# Fitting a helical minibinder to a DNA repair protein

The starting design is an 85-residue minibinder that lays two helices against a bacterial methylated-DNA--protein-cysteine methyltransferase.

Target sequence: MNYYTIMESPIDPLLLTSDGEHLTGLYMDVHNYLPHMKETWVHDPSRFTETISQLKAYFAKELYQFDLPLKATGTAFQEKVWQLLTTISYGETVSYKSIAERIQSPKAVRAVGLANGKNPISIIIPCHRVIGANGKLVGYGGGLPRKQWLLAHETKQSELPGL

Starting binder: MSLKEKVEKLEKYIRRYRDSADFLAEQIEKFKKDVEYAINEGDDDDVIDLKYILEAFEWELGQMEKILNMIIETFNEVKEAVKEL

Predicted structure:
Amino acid sequence: MNYYTIMESPIDPLLLTSDGEHLTGLYMDVHNYLPHMKETWVHDPSRFTETISQLKAYFAKELYQFDLPLKATGTAFQEKVWQLLTTISYGETVSYKSIAERIQSPKAVRAVGLANGKNPISIIIPCHRVIGANGKLVGYGGGLPRKQWLLAHETKQSELPGL
Amino acid sequence: MSLKEKVEKLEKYIRRYRDSADFLAEQIEKFKKDVEYAINEGDDDDVIDLKYILEAFEWELGQMEKILNMIIETFNEVKEAVKEL
């Protein structure tokens, strides 16, 4: 059985999805997904209480590491990339090339970028923390403005100069 | 399920199919450039990158096949429901 709910956020409404045991999706562009989910998916906010609680704490800068049962489904390569993304700490960024090197496929940079953009559980699997080798923001499923917002959200306190 | 609800279900599945096709169309345009780069620069590791991209396409095509089967099944349900009017 597939479940969904929508929650408000500083960057737009978020669509949350679950299979009843795991969080399976977080999407920032609700209007593109919601019309075809309403027919066979059950709207049930109660299945997302913990997910919503952690997201609210994240947006309030009170949570720095998510602890939720996740199930992100794709190719074996994509799932390996997404698993590695979860190891990128709050407020840190890594390059696409670094991800490719860490999964022992150092030349698969374009495929890493594609996997990063196909991330089904945005924010919680932190695909926004992956940037180009020159610091350039490229490839984000939720759009570059949302990626910029998330990066700024995570770094503002750590970037304040010493008094 | 009413005829109206069956038609709405059919519309939903067709839209999902279209969204997947639009994604592949966009990625094929980028893939053409990836292939040109791999041919012109001649690096074996760039071919490995192409392989992983093709695996992602194969995954998406598999999803589209499942959606197409749902379209066909729902279409047949609509056909049968119309006959009973």
């Amino acid at each position: 059985m597939n479940y969904y709910t929508i929650m408000e956020s500083p960057i737009d409404p978020l669509l949350l999805t679950s299979d009843g045991e795991h969080l399976t999706g977080l999407y920032m562009d609700v209007h593109n997904y919601l019309p075809h989910m309403k027919e066979t998916w059950v709207h049930d906010p109660s299945r997302f209480t913990e997910t919503i609680s952690q997201l609210k704490a994240y947006f309030a800068k009170e949570l720095y590491q998510f602890d939720l049962p996740l199930k992100a489904t794709g190719t074996a390569f994509q799932e390996k990339v997404w698993q590695l993304l979860t190891t990128i700490s709050y407020g840190e960024t890594v390059s696409y090339k670094s991800i490719a090197e860490r999964i022992q496929s150092p030349k698969a940079v374009r495929a890493v970028g594609l996997a990063n953009g196909k991330n089904p559980i945005s924010i919680i699997i932190p695909c926004h923390r992956v940037i180009g080798a020159n610091g350039k923001l490229v490839g984000y499923g939720g759009g570059l403005p949302r990626k910029q917002w998330l990066l700024a959200h995570e770094t503002k306190q750590s970037e304040l100069p010493g008094l | 399920m009413s005829l109206k609800e069956k038609v709405e279900k059919l519309e939903k599945y067709i839209r999902r199919y279209r969204d997947s096709a639009d994604f592949l169309a966009e990625q094929i345009e980028k893939f053409k450039k990836d292939v040109e780069y791999a041919i012109n620069e001649g690096d074996d590791d760039d071919v490995i990158d192409l392989k992983y991209i093709l695996e992602a396409f194969e995954w998406e095509l598999g999803q589209m096949e499942k959606i197409l089967n749902m379209i066909i099944e729902t279409f047949n349900e609509v056909k049968e429901a119309v006959k009973e009017l």

The binder's first helix runs from target Pro35, His36 and Glu39 toward target Arg110. A connecting loop passes target Lys107, and the second helix returns across target Ala111, Phe77 and Leu114. Below, residues belong to the binder unless marked as the target's.

Every structure and outcome here reflects how a computational model sees the interface, and none was measured in a lab. Each variant is compared with its parent, the best design so far.

## The middle of the two helices

What's the verdict on Asp19→His with Ala56→His?

Prediction: Unfavourable, with weaker binding. In the parent, Asp19 grazes target Asn32, and Ala56 rests against target Leu114. A histidine ring may be too bulky for alanine's place, but the variant cannot be positioned reliably, so either substitution could be responsible.

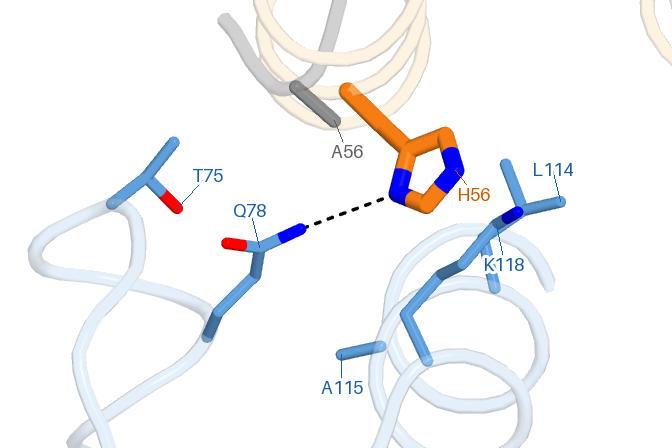
Ala56→His, with the old side chain in gray, the new one in orange, and target residues including Gln78, Leu114 and Lys118 in blue. These views use one predicted model apiece and draw its polar contacts as dashes; some don't hold up in repeat predictions, and the text doesn't count them.

What is the expected affinity change for Tyr52→Asn with Trp59→Tyr?

Prediction: A decrease. On the second helix, Tyr52 covers target Phe77, Ala108 and Ala111, while Trp59 lies along the target's Thr73–Thr75 loop. The variant's placement is uncertain, though both replacements are smaller and probably cover less of these surfaces.

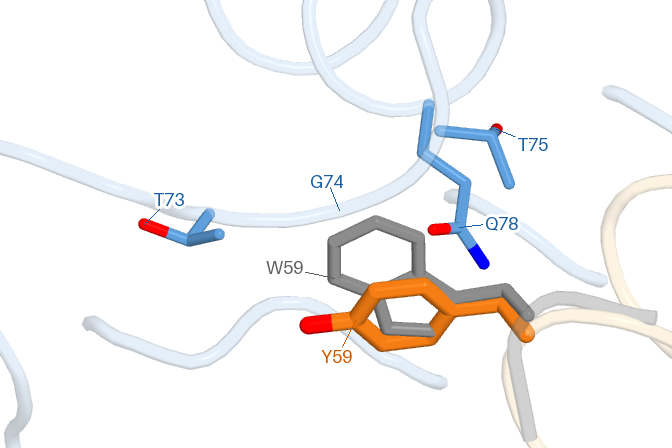
Trp59→Tyr beside target Thr73, Gly74, Thr75 and Gln78.

Is Phe23→Trp with Met70→Phe an improvement over the parent?

Prediction: Yes, an improvement. Phe23 touches target Leu114 and Lys118, whereas Trp23 keeps only the lysine. Phe70 reaches target His36, where methionine has no lasting contact. Elsewhere, Arg16 leaves that histidine and Ile53 picks up target Leu114. Either new ring could supply useful packing, and both carry forward.

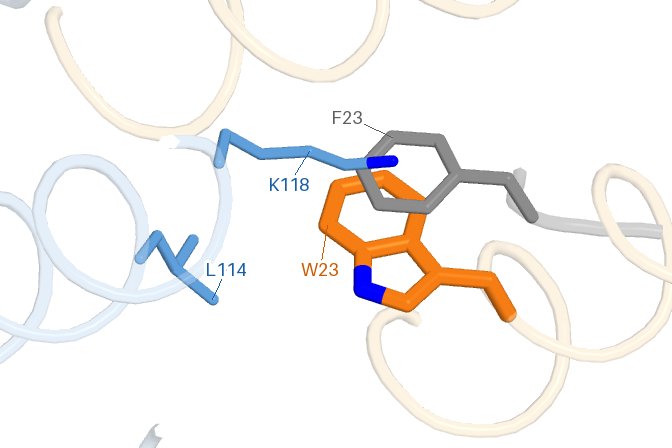
Phe23→Trp beside target Leu114 and Lys118.

## Around target Lys107 and Arg110

What's the verdict on Asp34→Ser, Asp43→Glu and Ile53→Leu together?

Prediction: Strongly unfavourable, with much weaker binding. The parent's Asp34 and Asp43 form salt bridges with target Arg110 and Lys107, respectively, and Ile53 fits against target Arg110, Ala111 and Leu114. No dependable arrangement emerges for the variant. Serine's lack of charge is a plausible cause, although the other substitutions also alter reach and shape.

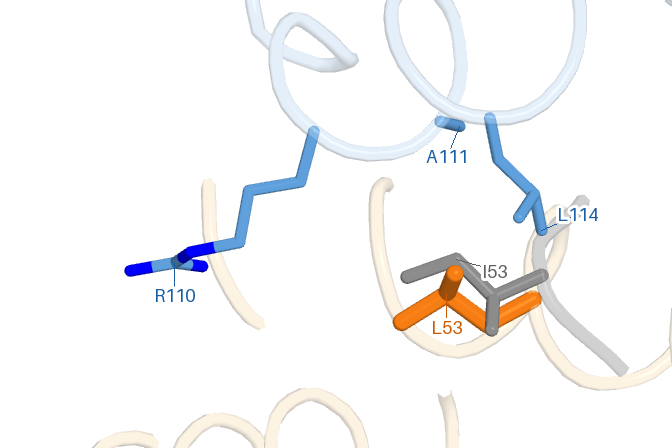
Ile53→Leu among target Arg110, Ala111 and Leu114.

How is affinity expected to change with Asp49→Asn alone?

Prediction: It increases. Both residues sit on the second helix against target Lys107 and Ala108, hydrogen bonding to the backbone of target Ala111. The unchanged contacts do not explain why the neutral amide fares better. Asn49 joins the parent.

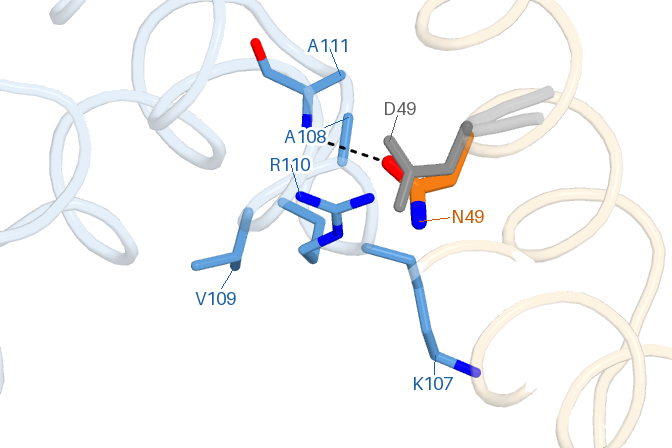
Asp49→Asn beside the target stretch from Lys107 to Ala111.

Does Asn49→Phe with Phe70→Gln improve on the parent?

Prediction: No, it's a large step backward. Phenylalanine's side chain cannot reproduce Asn49's hydrogen bond to target Ala111, and Gln70 lacks the ring that meets target His36. Either loss could matter, but the variant has no trustworthy pose to inspect.

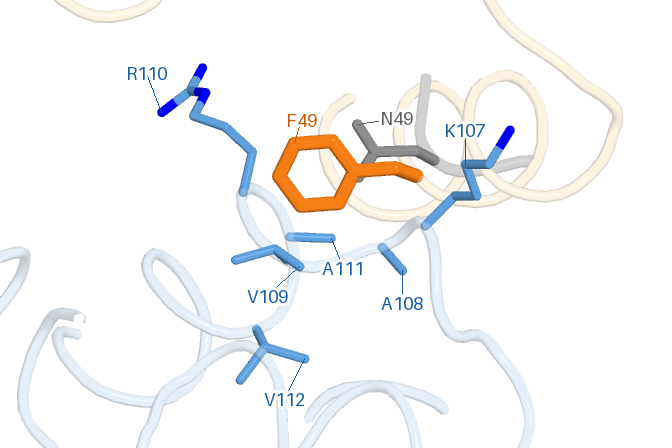
Asn49→Phe overlaid on the parent's pose, with target Lys107 through Val112.

What's the verdict on Tyr13→Ala with Asp34→His?

Prediction: Unfavourable, as binding weakens. On the first helix, alanine gives up Tyr13's packing and hydrogen bond with target His36, and His34 only brushes target Arg110, where aspartate forms a salt bridge. Gln27 also loses its hydrogen bond to that arginine, while Asp46's salt bridge and Asn49's packing with target Lys107 disappear. Trp23 gains target Leu114, apparently too little to compensate.

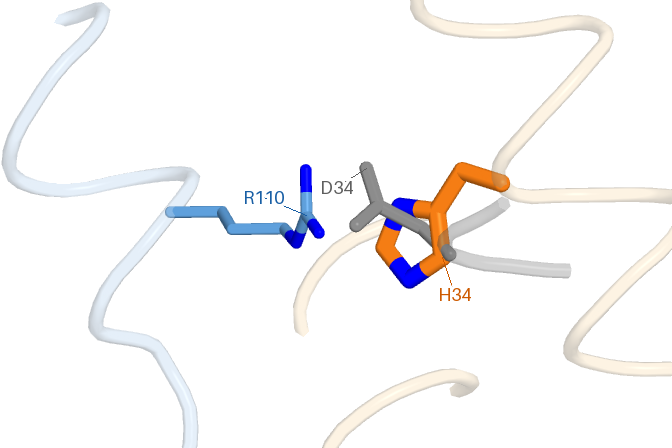
Asp34→His beside target Arg110.

## From target Phe77 across to Lys118

What affinity change is expected from Trp23→Phe, Asn49→Asp and Tyr52→His?

Prediction: A large decrease. Phe23 trades target Lys118 for Leu114, and Asp49 keeps asparagine's contacts. His52 still meets target Phe77 but loses tyrosine's reach to target Ala108 and Ala111. Packing also lapses between Asp34 and target Arg110, and between Trp59 and target Thr75. The smaller ring at 52 probably adds to the cost of undoing Asn49.

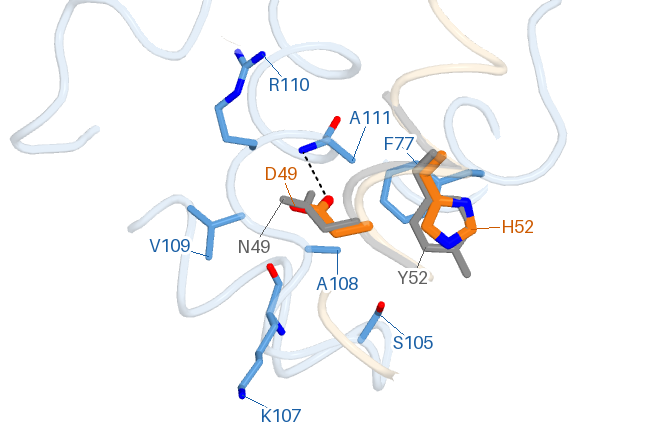
Asn49→Asp and Tyr52→His near target Phe77, Lys107, Ala108 and Ala111.

Is the combination of Arg15→Gln, Trp23→Ile and Glu55→Leu better than the parent?

Prediction: No, it's far worse. In the parent, Arg15 has no consistent partner, Trp23 leans on target Lys118, and Glu55 skims target Thr75 and Phe77. Losing tryptophan's broad face may hurt, but the variant's position is unresolved and no substitution is isolated.

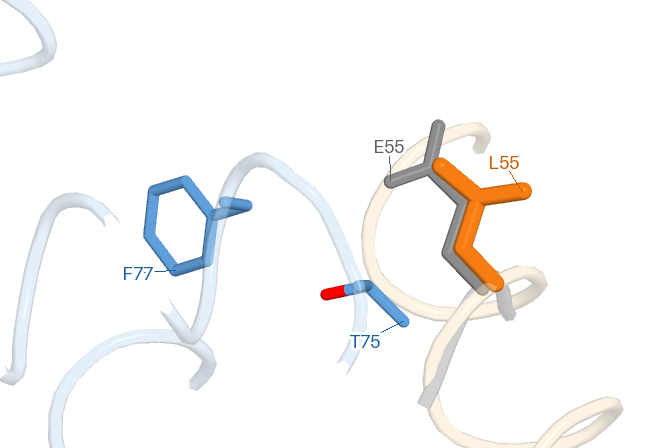
Glu55→Leu superimposed on the parent's pose, near target Thr75 and Phe77.

What's the verdict on Asp34→Gly with Ala56→Leu?

Prediction: Very unfavourable, with far weaker binding. Glycine removes the carboxylate paired with target Arg110 and tends to destabilize helices. Leucine adds bulk where Ala56 lightly touches target Thr75 and Gln78 in this parent. Lost charge and crowding are only possible explanations, since the variant has no convincing placement.

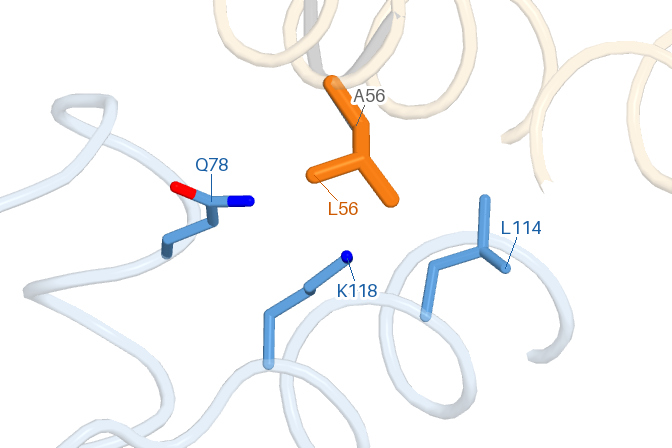
Ala56→Leu overlaid on the parent's pose, with target Gln78, Leu114 and Lys118.

What is the expected affinity change for Lys30→Tyr with Trp59→Ser?

Prediction: A decrease. Lys30 lies against target Arg110, which Tyr30 hardly reaches. Ser59 gives up the target's Thr73–Thr75 loop for a glancing contact with target Gln78. Tyr13 and Arg16 gain hydrogen bonds to the backbones of target His36 and Asn32, respectively, but these seem not to repay the lost packing.

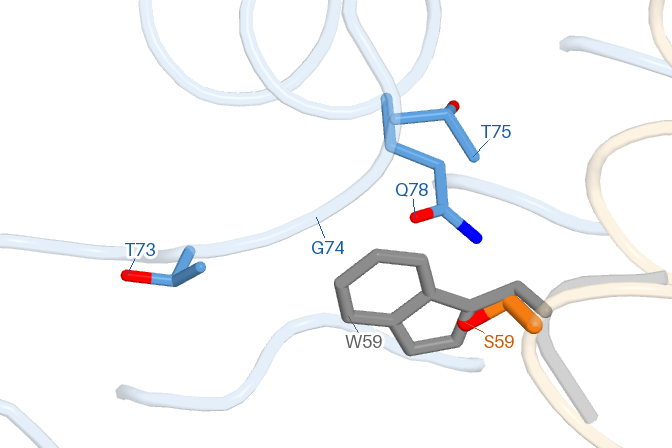
Trp59→Ser beside target Thr73, Gly74, Thr75 and Gln78.

## The target backbone from Lys107 to Ala111

Is Asn49→Gln with Val78→Ile an improvement over the parent?

Prediction: Yes, a large one. Asn49 hydrogen bonds to the backbone of target Ala111. Glutamine, one carbon longer, bonds to the backbones of target Lys107, Val109, Arg110 and Ala111, and nestles against target Ala108, Arg110 and Ala111, while Ile53 loses contact with the arginine. Neither residue at 78 steadily touches the target, so glutamine's reach is the likelier explanation. Both substitutions carry forward.

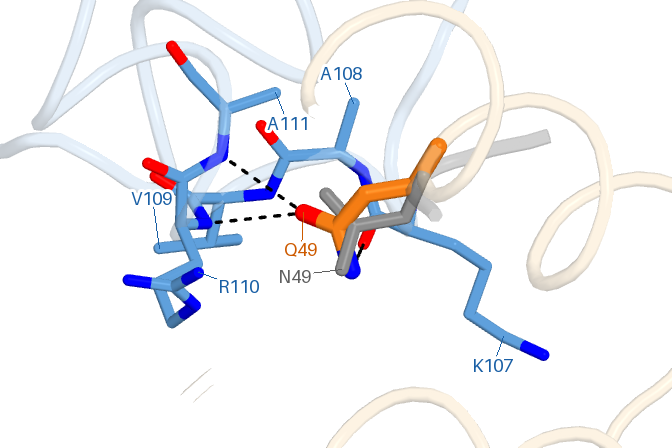
Asn49→Gln beside target Lys107 through Ala111.

What's the verdict on Lys9→Arg with Gln49→Asn?

Prediction: Strongly unfavourable, with much weaker binding. Arg9 keeps lysine's salt bridge to target Glu39 but leaves target Pro35. Of glutamine's backbone hydrogen bonds, Asn49 retains only that to target Ala111, a likely source of the drop. Ile53 regains target Arg110, but Lys30 brings a like charge near it, and Asp46 stops packing against target Lys107.

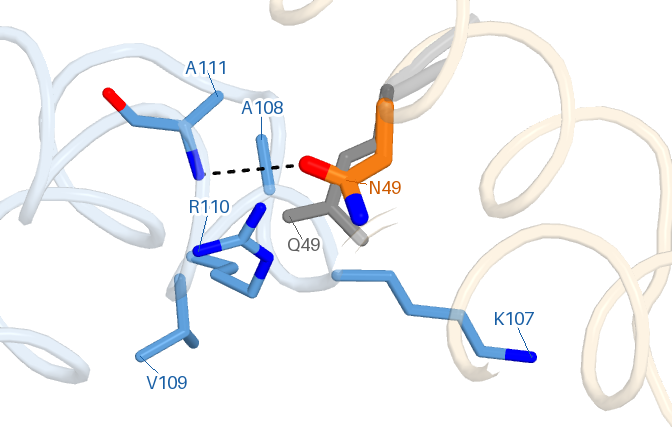
Gln49→Asn with target Lys107, Ala108, Val109, Arg110 and Ala111.

## The two ends of the interface

How is affinity expected to change with Lys9→Arg, Lys12→Val and Ile78→Val?

Prediction: It increases. Lys12 only grazes target His31 and Pro35, whereas compact, nonpolar Val12 settles against target Asn32 and Pro35. Arg9 touches target Pro35 and Glu39 without lysine's salt bridge, and position 78 still has no steady partner. A close approach between the negative charges of Glu77 and target Glu39 also disappears. Valine's packing may contribute, and all three substitutions enter the parent.

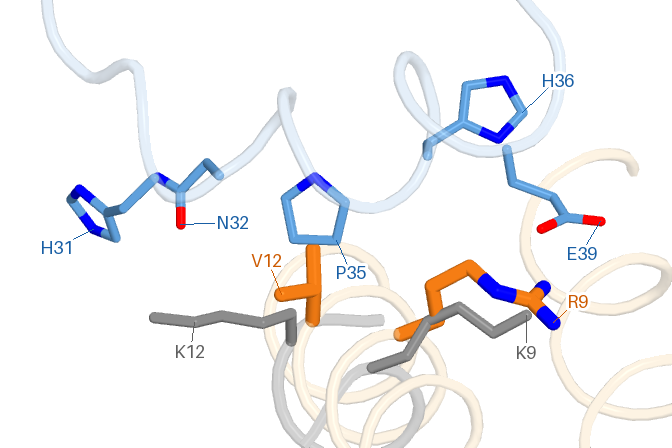
Lys9→Arg and Lys12→Val near target His31, Asn32, Pro35 and Glu39.

Do Asp34→Trp, Asp45→Gln and Asp46→Tyr together improve on the parent?

Prediction: No, they're a major step backward. The parent's Asp34 forms a salt bridge with target Arg110. Asp45 and Asp46 both touch target Lys107, with Asp46 also pairing with its charge. The variant cannot be placed with confidence, but replacing acids with larger neutral groups plausibly spoils the match to this positive patch.

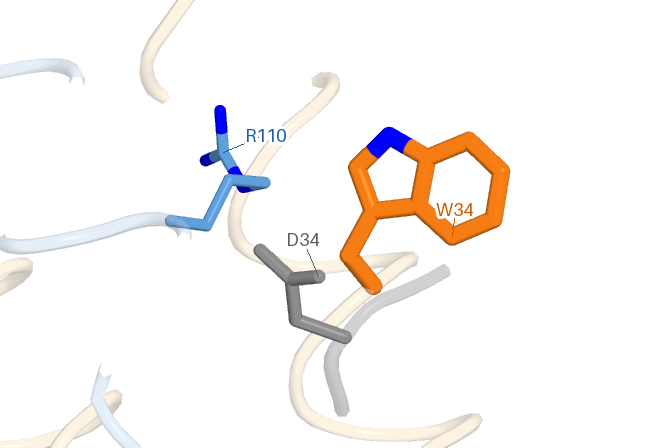
Asp34→Trp laid over the parent's pose, beside target Arg110.

What's the verdict on Arg9→Lys?

Prediction: Neutral, with binding about the same. Both residues touch target Pro35. Lysine swaps arginine's packing against target Glu39 for a salt bridge, while Glu77 again comes near that like-charged glutamate. These effects may cancel, and the tie suggests Arg9 did not drive the gain seen alongside Val12. The parent keeps Arg9.

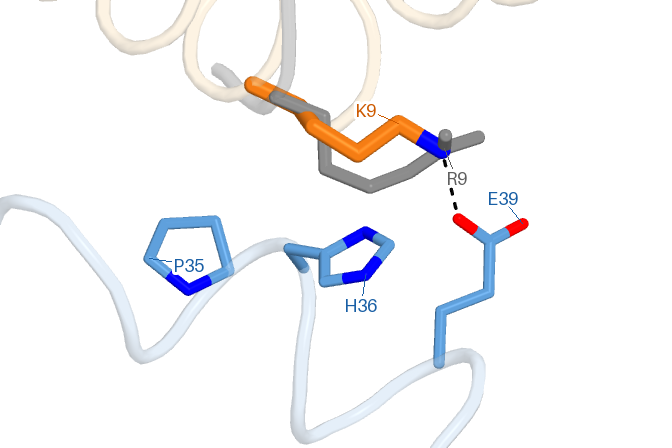
Arg9→Lys beside target Pro35, His36 and Glu39.

## The interface as a whole

The best design overall carries Lys9→Arg, Lys12→Val, Phe23→Trp, Asp49→Gln and Met70→Phe. Its interface is modelled with confidence, and it is predicted to bind far better than the start.

Final binder: MSLKEKVERLEVYIRRYRDSADWLAEQIEKFKKDVEYAINEGDDDDVIQLKYILEAFEWELGQMEKILNFIIETFNEVKEAVKEL

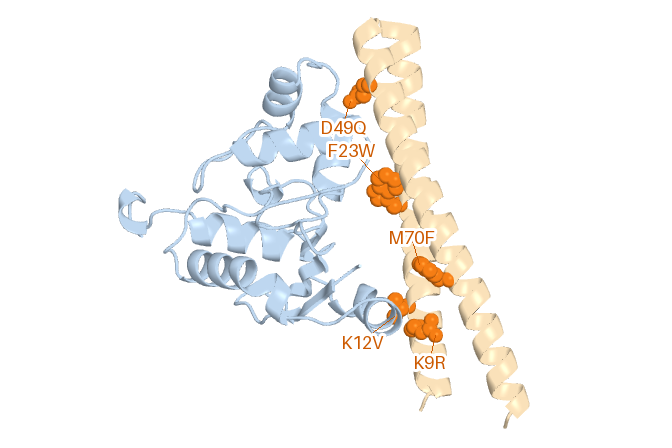
The final complex, with the target in pale blue, the binder in pale orange and side chains that differ from the start as orange spheres.

The predictions favor a neutral amide at position 49, especially glutamine, which is long enough to hydrogen bond along the target backbone from Lys107 to Ala111. Around it, they favor acids: Asp34 facing target Arg110, and Asp43, Asp45 and Asp46 near target Lys107.

They also favor broad aromatic side chains: Tyr52 over target Phe77, Ala108 and Ala111, Trp59 along the target's Thr73–Thr75 loop, Trp23 against target Lys118, and Tyr13 and Phe70 at target His36. Beside target Pro35, valine appears to suit position 12, while position 9 accepts lysine or arginine.

Most of these preferences are inferred from substitutions made together. With that caution, the predictions argue against removing the acids, shrinking the aromatic residues, putting a ring at 49 or enlarging Ala56.